The surface covered by this 67-residue minibinder lies where helices meet strands and short loops on an HxlR family transcriptional regulator from Pseudomonadota. It mixes hydrophobic side chains with many lysines and arginines.

The target sequence, possibly one domain of the full protein: MQASIDKIKDCPVMITIKAIGGKWKPRILWVLRDGPSNFGTLCRATGASQKMLARSLSELVKAGLIERRETQQGEVKLVIYSYTPKGKTLIPVLDLMGQWGERSLEAPHSSTTHDDFSTMDTVSA

The starting binder: SREEKVEQLKNYYFSELVSYRAQGLSKEEIRRKLRELVDNYRGLPREILEKIFDELIEVLDDYFADQ

Folding the sequences together gives this model.
Amino acid sequence: MQASIDKIKDCPVMITIKAIGGKWKPRILWVLRDGPSNFGTLCRATGASQKMLARSLSELVKAGLIERRETQQGEVKLVIYSYTPKGKTLIPVLDLMGQWGERSLEAPHSSTTHDDFSTMDTVSA
Amino acid sequence: SREEKVEQLKNYYFSELVSYRAQGLSKEEIRRKLRELVDNYRGLPREILEKIFDELIEVLDDYFADQ
């Protein structure tokens, strides 16, 4: 039953993509880098509808990448989401993805350091 | 303020919905639990609470319709 899908799942990059890919999961994880957040704040920060956020949050929770924590304050419980220890191992990955993305928005032929040939041939610029 | 209480309540209820989905509860069990949560809270006018419930159910229905 799982034979054809298992080959794709064995690619290390595709394992990561299956865990955090899509329109909303990377955005949620990006926002949570700045600290724990509740449902409404995540909606506003990511731009997700309530429908898309609820779906993506439940998937991230089920995958063990984020966790909910609740406290009793007054008559209404406060619930926040934060990274699990497993999920925190993704933060350097997200940082590198963000850095690559930012560089891709800059002019692609403006050398960041040196001439194109010099940069390609030299280990240190 | 009333707006802050509505926001706090919605944050809580939507987080419960997220948790129920992550637990794998059926659509009918989630609906029943959400109905009970909304019915047990009396700190806002009924009209506002029913609007919040309608928002929760719209999300619930979407989840199971798009499986």
């Amino acid at each position: 039953m799982q034979a054809s899908i298992d080959k794709i799942k064995d690619c290390p990059v595709m394992i990561t993509i299956k865990a955090i890919g899509g329109k909303w999961k990377p955005r949620i994880l990006w926002v949570l880098r700045d600290g724990p957040s509740n449902f409404g704040t995540l909606c506003r920060a990511t731009g997700a509808s309530q429908k898309m956020l609820a779906r993506s949050l439940s998937e991230l929770v089920k995958a063990g990448l984020i966790e909910r924590r609740e406290t009793q304050q007054g008559e209404v419980k406060l619930v926040i989401y934060s990274y699990t220890p497993k999920g925190k191992t993704l933060i350097p990955v997200l940082d590198l993805m963000g850095q690559w993305g930012e560089r891709s928005l800059e002019a692609p032929h403006s050398s960041t350091t040196h001439d194109d040939f010099s940069t390609m041939d030299t280990v240190s610029a | 303020s009333r707006e802050e209480k509505v926001e706090q309540l919605k944050n809580y209820y939507f987080s419960e919905l997220v948790s129920y989905r992550a637990q794998g509860l059926s659509k009918e069990e989630i609906r029943r639990k959400l109905r009970e949560l909304v019915d047990n809270y009396r700190g806002l006018p009924r009209e506002i609470l029913e609007k919040i419930f309608d928002e929760l159910i719209e999300v619930l229905d979407d989840y199971f319709a798009d499986q």

The binder's first helix ran across the target's Phe39, Ala54, Leu57, Val79 and Tyr81, and its third helix met the target's Gln50 and Lys51. Each candidate made one change to the best design so far, called the parent. All structures and outcomes here were computed, so every verdict comes from a prediction and none from an experiment.

## Candidate 1: S15V

The binder's Ser15, in the first helix, lay against the target's Val79 and Tyr81 and formed a hydrogen bond with the tyrosine. The binder bearing S15V was predicted to stick to the target far worse than the parent. It could not be placed reliably, so its contacts are unknown. Valine has no hydroxyl to offer Tyr81, and its branched side chain may also have crowded the site.

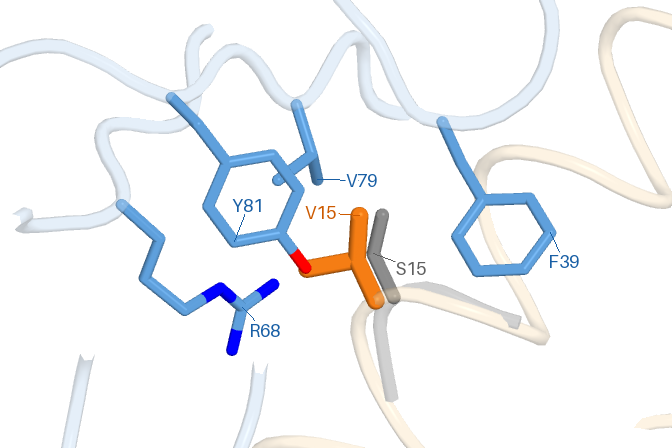
S15V, laid onto the parent's pose, is shown with the target's Phe39, Arg68, Val79 and Tyr81, with the old side chain gray, the new one orange and target residues blue. In every panel, a dashed line is a polar contact in that particular model; the discussion ignores those that don't recur across predictions.

## Candidate 2: F14D

Next door, the binder's Phe14 rested on the target's Phe39 and Gln50. For predicted binding, F14D was severely detrimental. No dependable arrangement of the complex emerged. Aspartate is short and charged, so the change probably removed hydrophobic cover from Phe39 while putting a carboxylate where shedding water is costly.

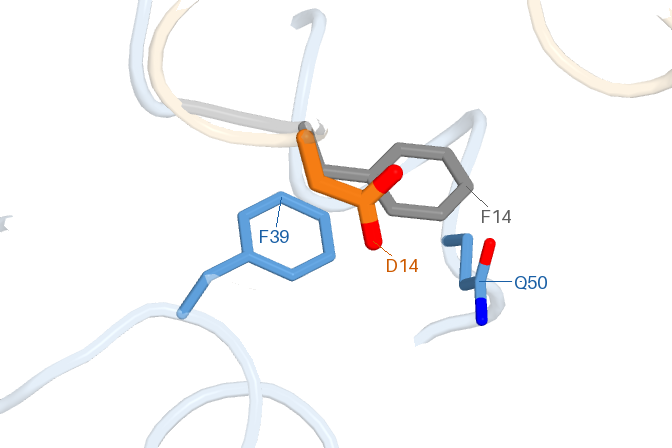
F14D is shown with the target's Phe39 and Gln50.

## Candidate 3: E55K

Glu55, in the binder's third helix, only grazed the target's Gln50. In the E55K variant, the modelled hold on the target was essentially unchanged. Lysine grazed Gln50 too, while the binder's Val59 lost its contact with that residue. The position seemed too peripheral for even a charge reversal to matter, and the parent was kept.

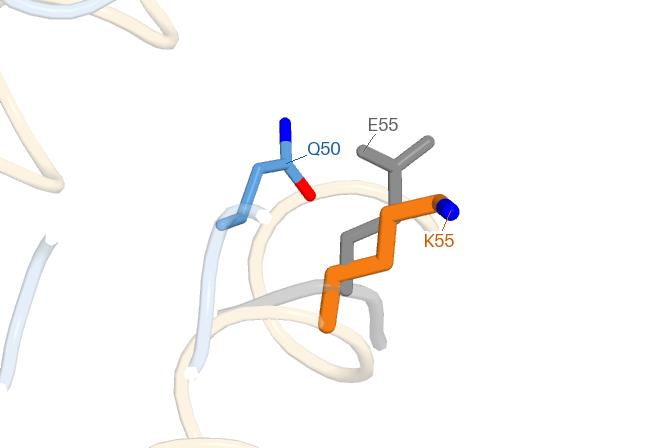
E55K is shown with the target's Gln50.

## Candidate 4: V59H

One turn along, the binder's Val59 sat against the target's Gln50 and Lys51. Carrying V59H, the predicted complex appeared far less stable than the parent's. Histidine nevertheless kept both contacts and added a hydrogen bond to the Lys51 backbone, and the binder's Arg21 was no longer close to the target's like-charged Arg55. These contacts do not explain the loss, though a larger, more polar ring may fit poorly where a compact valine had been.

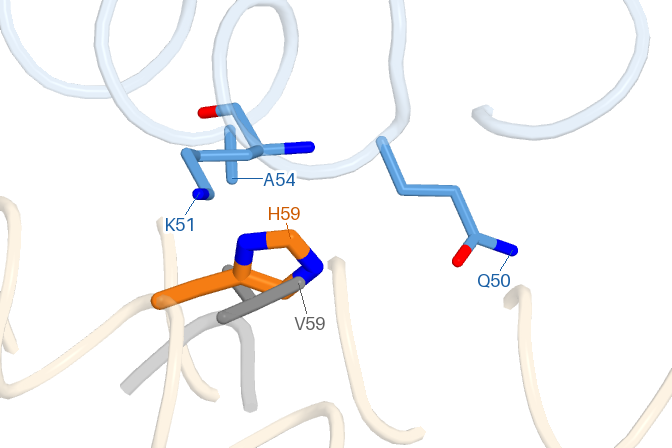
V59H is shown with the target's Gln50, Lys51 and Ala54.

## Candidate 5: Y12E

Tyr12, in the binder's first helix, lay across the target's strand residues Lys77 and Val79. With Y12E, the binder was expected to stick much less well than the parent. Its position on the target was too uncertain for contacts to be read. Glutamate might seem a natural partner for lysine, but the broad ring probably mattered more, covering the valine and the hydrocarbon stem of the lysine.

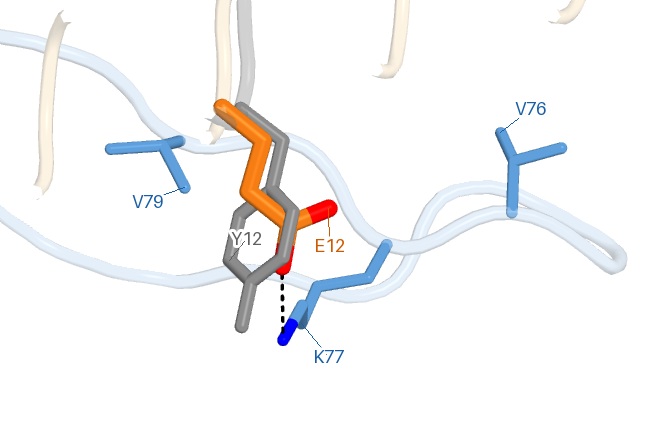
Y12E is shown with the target's Val76, Lys77 and Val79.

## Candidate 6: F14M

This change returned to the binder's Phe14, the partner of the target's Phe39 and Gln50. As far as computed binding went, F14M was neutral. Methionine reached the same target residues. Set beside the aspartate result, this suggested that the site needed a sizeable nonpolar side chain, though not necessarily an aromatic one. Phenylalanine was retained.

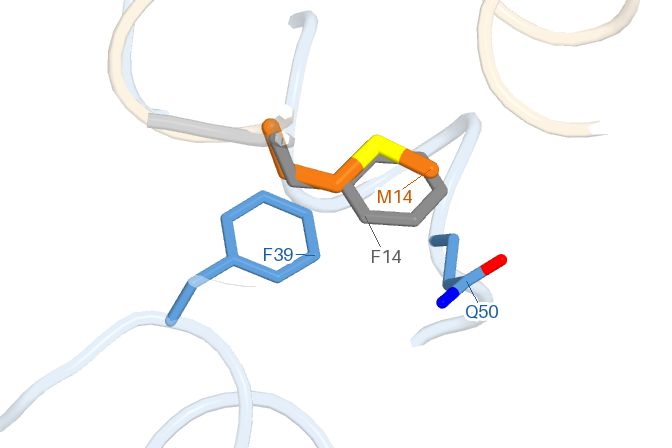
F14M is shown with the target's Phe39 and Gln50.

## Candidate 7: E16I

The binder's Glu16, in the first helix, formed a salt bridge with the target's Arg68 but also sat near the like-charged Glu70. The E16I variant had a weaker predicted hold on the target.

Isoleucine only brushed Arg68. The binder's Ser15 moved against Arg68 and hydrogen bonded to it in place of Tyr81. The binder's Val18 left the target's Phe39 and gained a backbone hydrogen bond to Ser58, and the binder's Arg21 was no longer near the target's Arg55. The salt bridge, and perhaps the helix placement it supported, apparently outweighed any repulsion from Glu70.

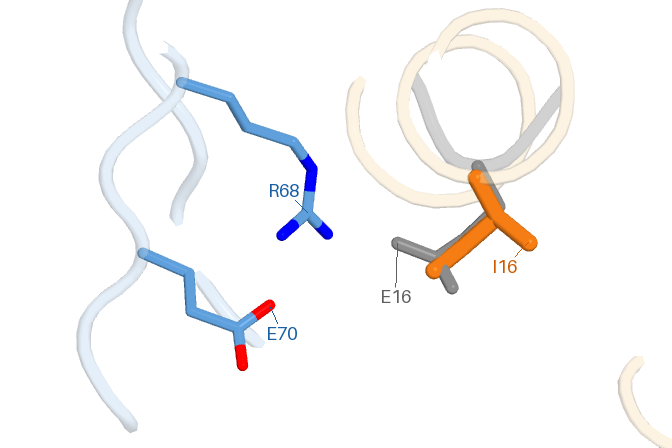
E16I is shown with the target's Arg68 and Glu70.

## Candidate 8: R21E

Further along the first helix, the binder's Arg21 pressed against the target's Arg55, bringing positive charges together. With R21E, the modelled complex appeared more stable than the parent's. Glutamate formed a hydrogen bond with the target's Ser58 and a salt bridge with Lys62, although the binder's Val18 lost contact with Phe39. Removing a positive charge from this basic stretch was a likely source of the gain, and the new polar contacts may have contributed. This candidate became the parent.

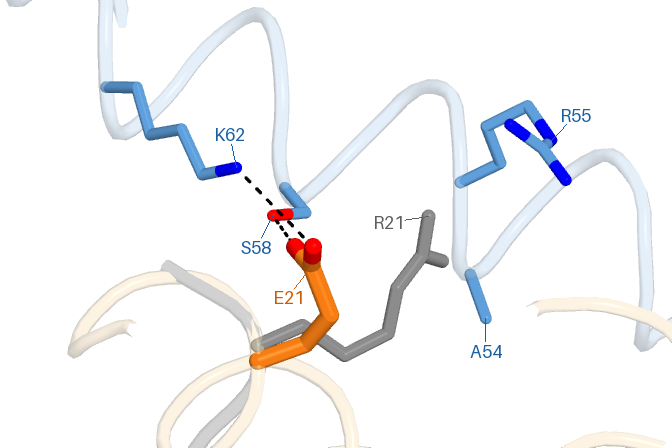
R21E is shown with the target's Ala54, Arg55, Ser58 and Lys62.

## Candidate 9: E58D

Glu58, in the binder's third helix, had paired with the target's Lys51 in the starting design but had no consistent partner in the new parent. The binder bearing E58D was predicted to stick about as well as that parent. Aspartate made a salt bridge with Lys51, while the binder's loop residue Tyr41 lost a hydrogen bond to the target's Glu75. The two may have offset each other, or the ion pair may simply have been worth little. The change was not carried forward.

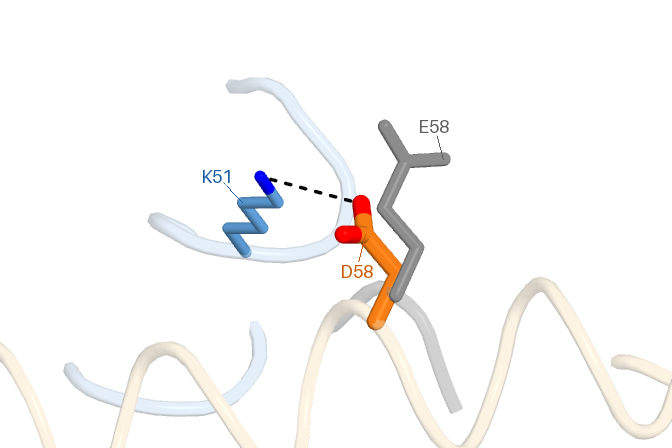
E58D is shown with the target's Lys51.

## Candidate 10: F14D

F14D was tried again, now alongside R21E, in a parent whose Phe14 still met the target's Phe39 and Gln50. For expected binding, the change was highly detrimental. This time the contacts could be read: aspartate touched Phe39 and hydrogen bonded to Gln50. The binder's Asp66 gained a salt bridge with the target's Lys51, while the binder's Val59 came away from that lysine. The added polar contacts evidently could not replace a large hydrophobic side chain.

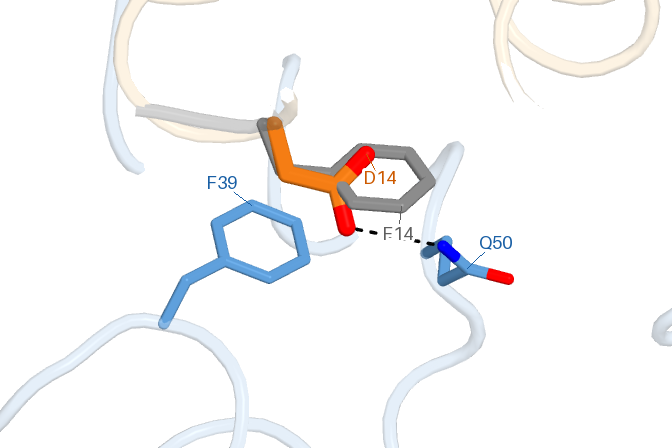
F14D, in the binder carrying R21E, is shown with the target's Phe39 and Gln50.

## Candidate 11: L9I

Leu9, early in the binder's first helix, leaned on the target's Val76. In the L9I variant, the computed hold on the target was stronger. Isoleucine kept the Val76 contact. The backbone of the binder's Ser15 gained a hydrogen bond to the target's Arg68, and the binder's Tyr41 traded its hydrogen bond with the target's Glu75 for side-chain packing. Branching nearer the backbone may have reseated the helix a little, but the contacts gave no clear cause. The new parent carried L9I/R21E.

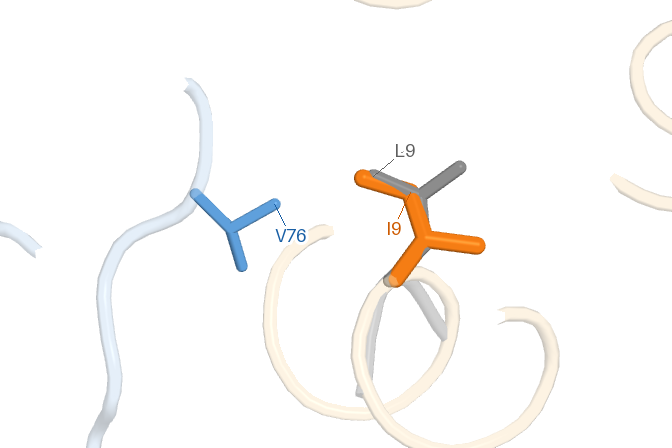
L9I is shown with the target's Val76.

## Candidate 12: S15G

In this parent, the binder's Ser15 touched the target's Val79 and hydrogen bonded to Tyr81 and, through its backbone, to Arg68. Carrying S15G, the predicted complex appeared much less stable. Glycine barely reached these residues, and the binder's Ser19 lost contact with Arg68. Since both larger valine and smaller glycine had fared badly, the small hydroxyl side chain itself probably mattered. Glycine may also have loosened the helix.

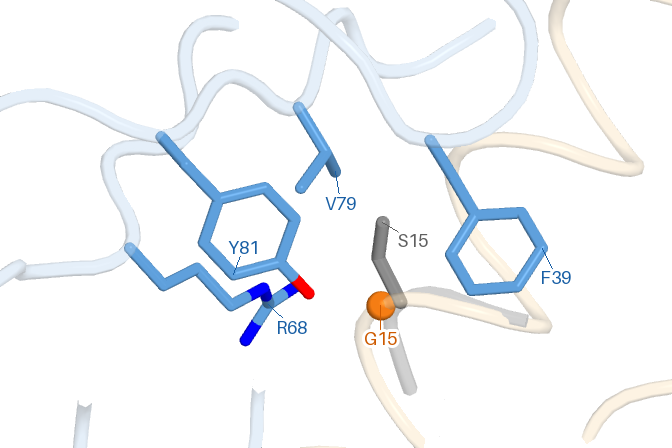
S15G is shown with the target's Phe39, Arg68, Val79 and Tyr81.

## Candidate 13: S19V

One turn further on, the binder's Ser19 lay against the target's Arg68. With S19V, the binder was modelled as sticking far worse than the parent.

Valine still touched Arg68, but contacts shifted elsewhere. The binder's Ile9 and Tyr12 left the target's Val76, and the binder's Asp62 lost a salt bridge with the target's Arg55. Meanwhile the binder's Gln8, Asn11 and Tyr12 gained contacts with the target's Val76, Asn38 and Val79, respectively. A branched, nonpolar side chain beside the arginine may have nudged the binder out of its best position.

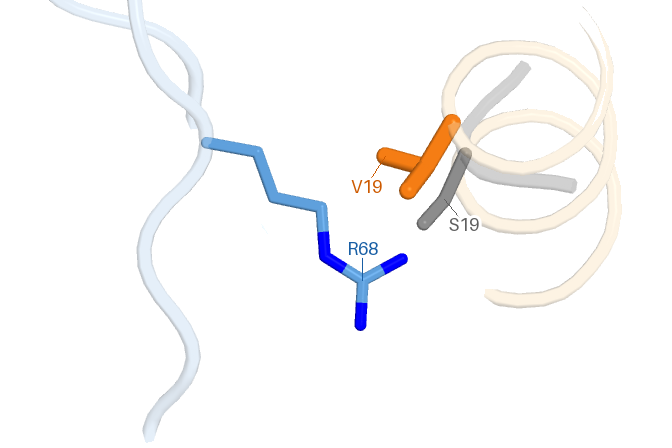
S19V is shown with the target's Arg68.

## Candidate 14: F14E

The binder's Phe14, still against the target's Phe39 and Gln50, was next replaced by glutamate. In terms of predicted binding, F14E was strongly detrimental. The complex had no trustworthy geometry to inspect. Glutamate is closer in length to the tolerated methionine than aspartate is, so charge, more than reach alone, was the likely problem with both acids.

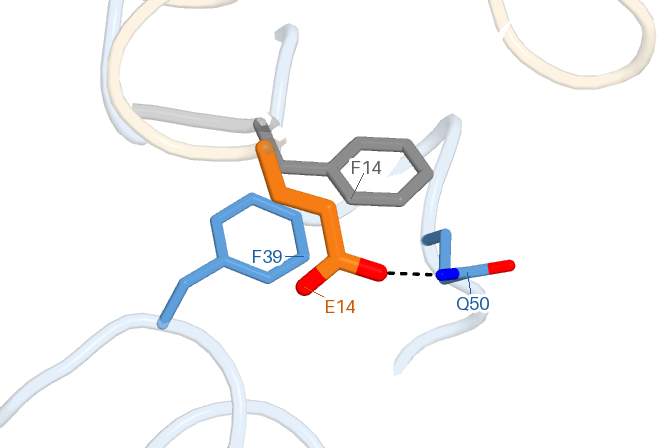
F14E is shown with the target's Phe39 and Gln50.

## Candidate 15: Y12E

Y12E was repeated in the L9I/R21E parent, where the binder's Tyr12 covered the target's Val76 and Lys77. The variant's expected hold on the target was weaker, though the drop was smaller than in the starting design. Glutamate found no lasting partner, not even Lys77, and the binder's Tyr41 lost contact with the target's Glu75. This supported the inference that packing was more useful here than a complementary charge.

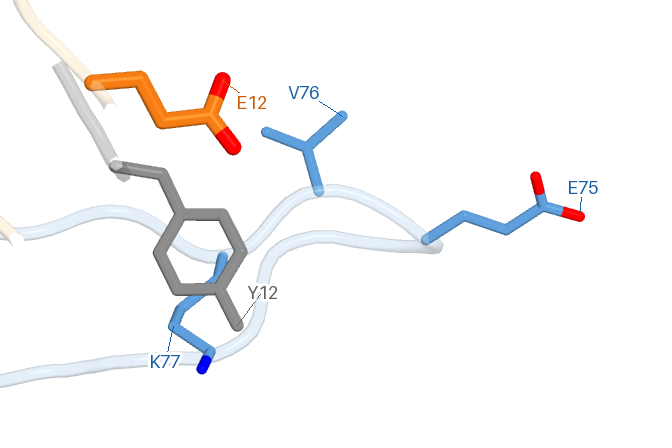
Y12E is shown with the target's Glu75, Val76 and Lys77.

## Candidate 16: E21M

The binder's Glu21 had a hydrogen bond to the target's Ser58 and a salt bridge with Lys62. Carrying E21M, the computed complex appeared more stable than the parent's. Methionine gave up those polar bonds and settled against the target's Ala54 and Ser58. The binder's Ala22 also met Ser58, while its Tyr12 and Tyr41 lost contact with the target's Val76 and Glu75, respectively.

The salt bridge was thus dispensable. Both replacements for the original arginine avoided a positive charge beside the target's Arg55, and methionine probably added better packing on the helix. The change was kept.

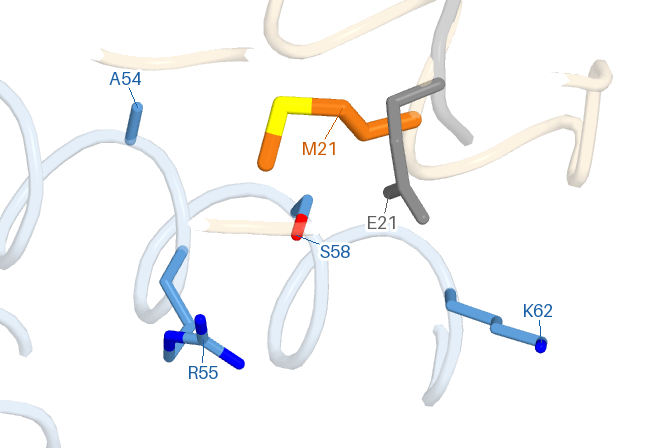
E21M is shown with the target's Ala54, Arg55, Ser58 and Lys62.

## The resulting design

The best design overall differed from the start by L9I/R21M. It was predicted to bind far better than the starting binder, and its interface was modelled with confidence.

Its sequence: SREEKVEQIKNYYFSELVSYMAQGLSKEEIRRKLRELVDNYRGLPREILEKIFDELIEVLDDYFADQ

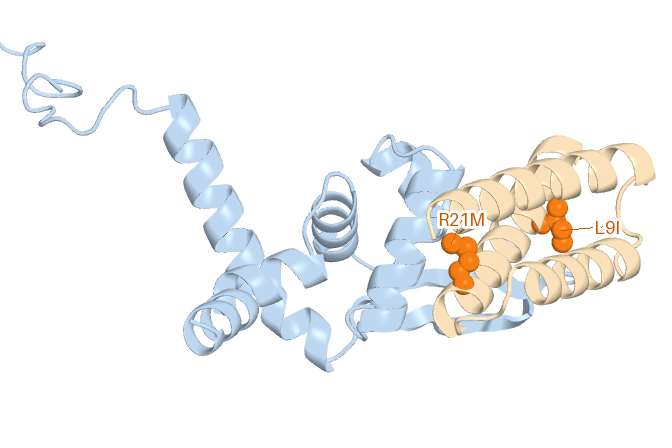
The whole final complex is shown with the target pale blue, the binder pale orange and the side chains changed by L9I/R21M as orange spheres.

## What the predictions favored

The binder's first helix carried most of the interface. The predictions favored a large nonpolar side chain at position 14, phenylalanine or methionine, over the target's Phe39, and tyrosine at 12 over the target's Lys77 and Val79. They preferred isoleucine to leucine at 9, beside the target's Val76, and methionine at 21, against the target's Ala54 and Ser58. The binder's Val18 sat centrally among the target's Phe39, Ala54, Leu57, Ser58 and Tyr81, but was never varied.

The favored polar residues were serine at binder position 15, bonded to the target's Tyr81, and glutamate at 16 and serine at 19, both facing the target's Arg68. In the third helix, compact valine suited position 59, while positions 55 and 58 tolerated the changes tried. The binder's Glu7, Asp62 and Asp66 ended up paired with the target's Arg44, Lys51 and Arg55, respectively, though their value went untested.

The predictions argued against acids at binder positions 12 and 14, valine or glycine at 15, isoleucine at 16, valine at 19, arginine at 21 and histidine at 59. Despite the target's many positive charges, they favored keeping close nonpolar packing over trading it for an extra hydrogen bond or salt bridge.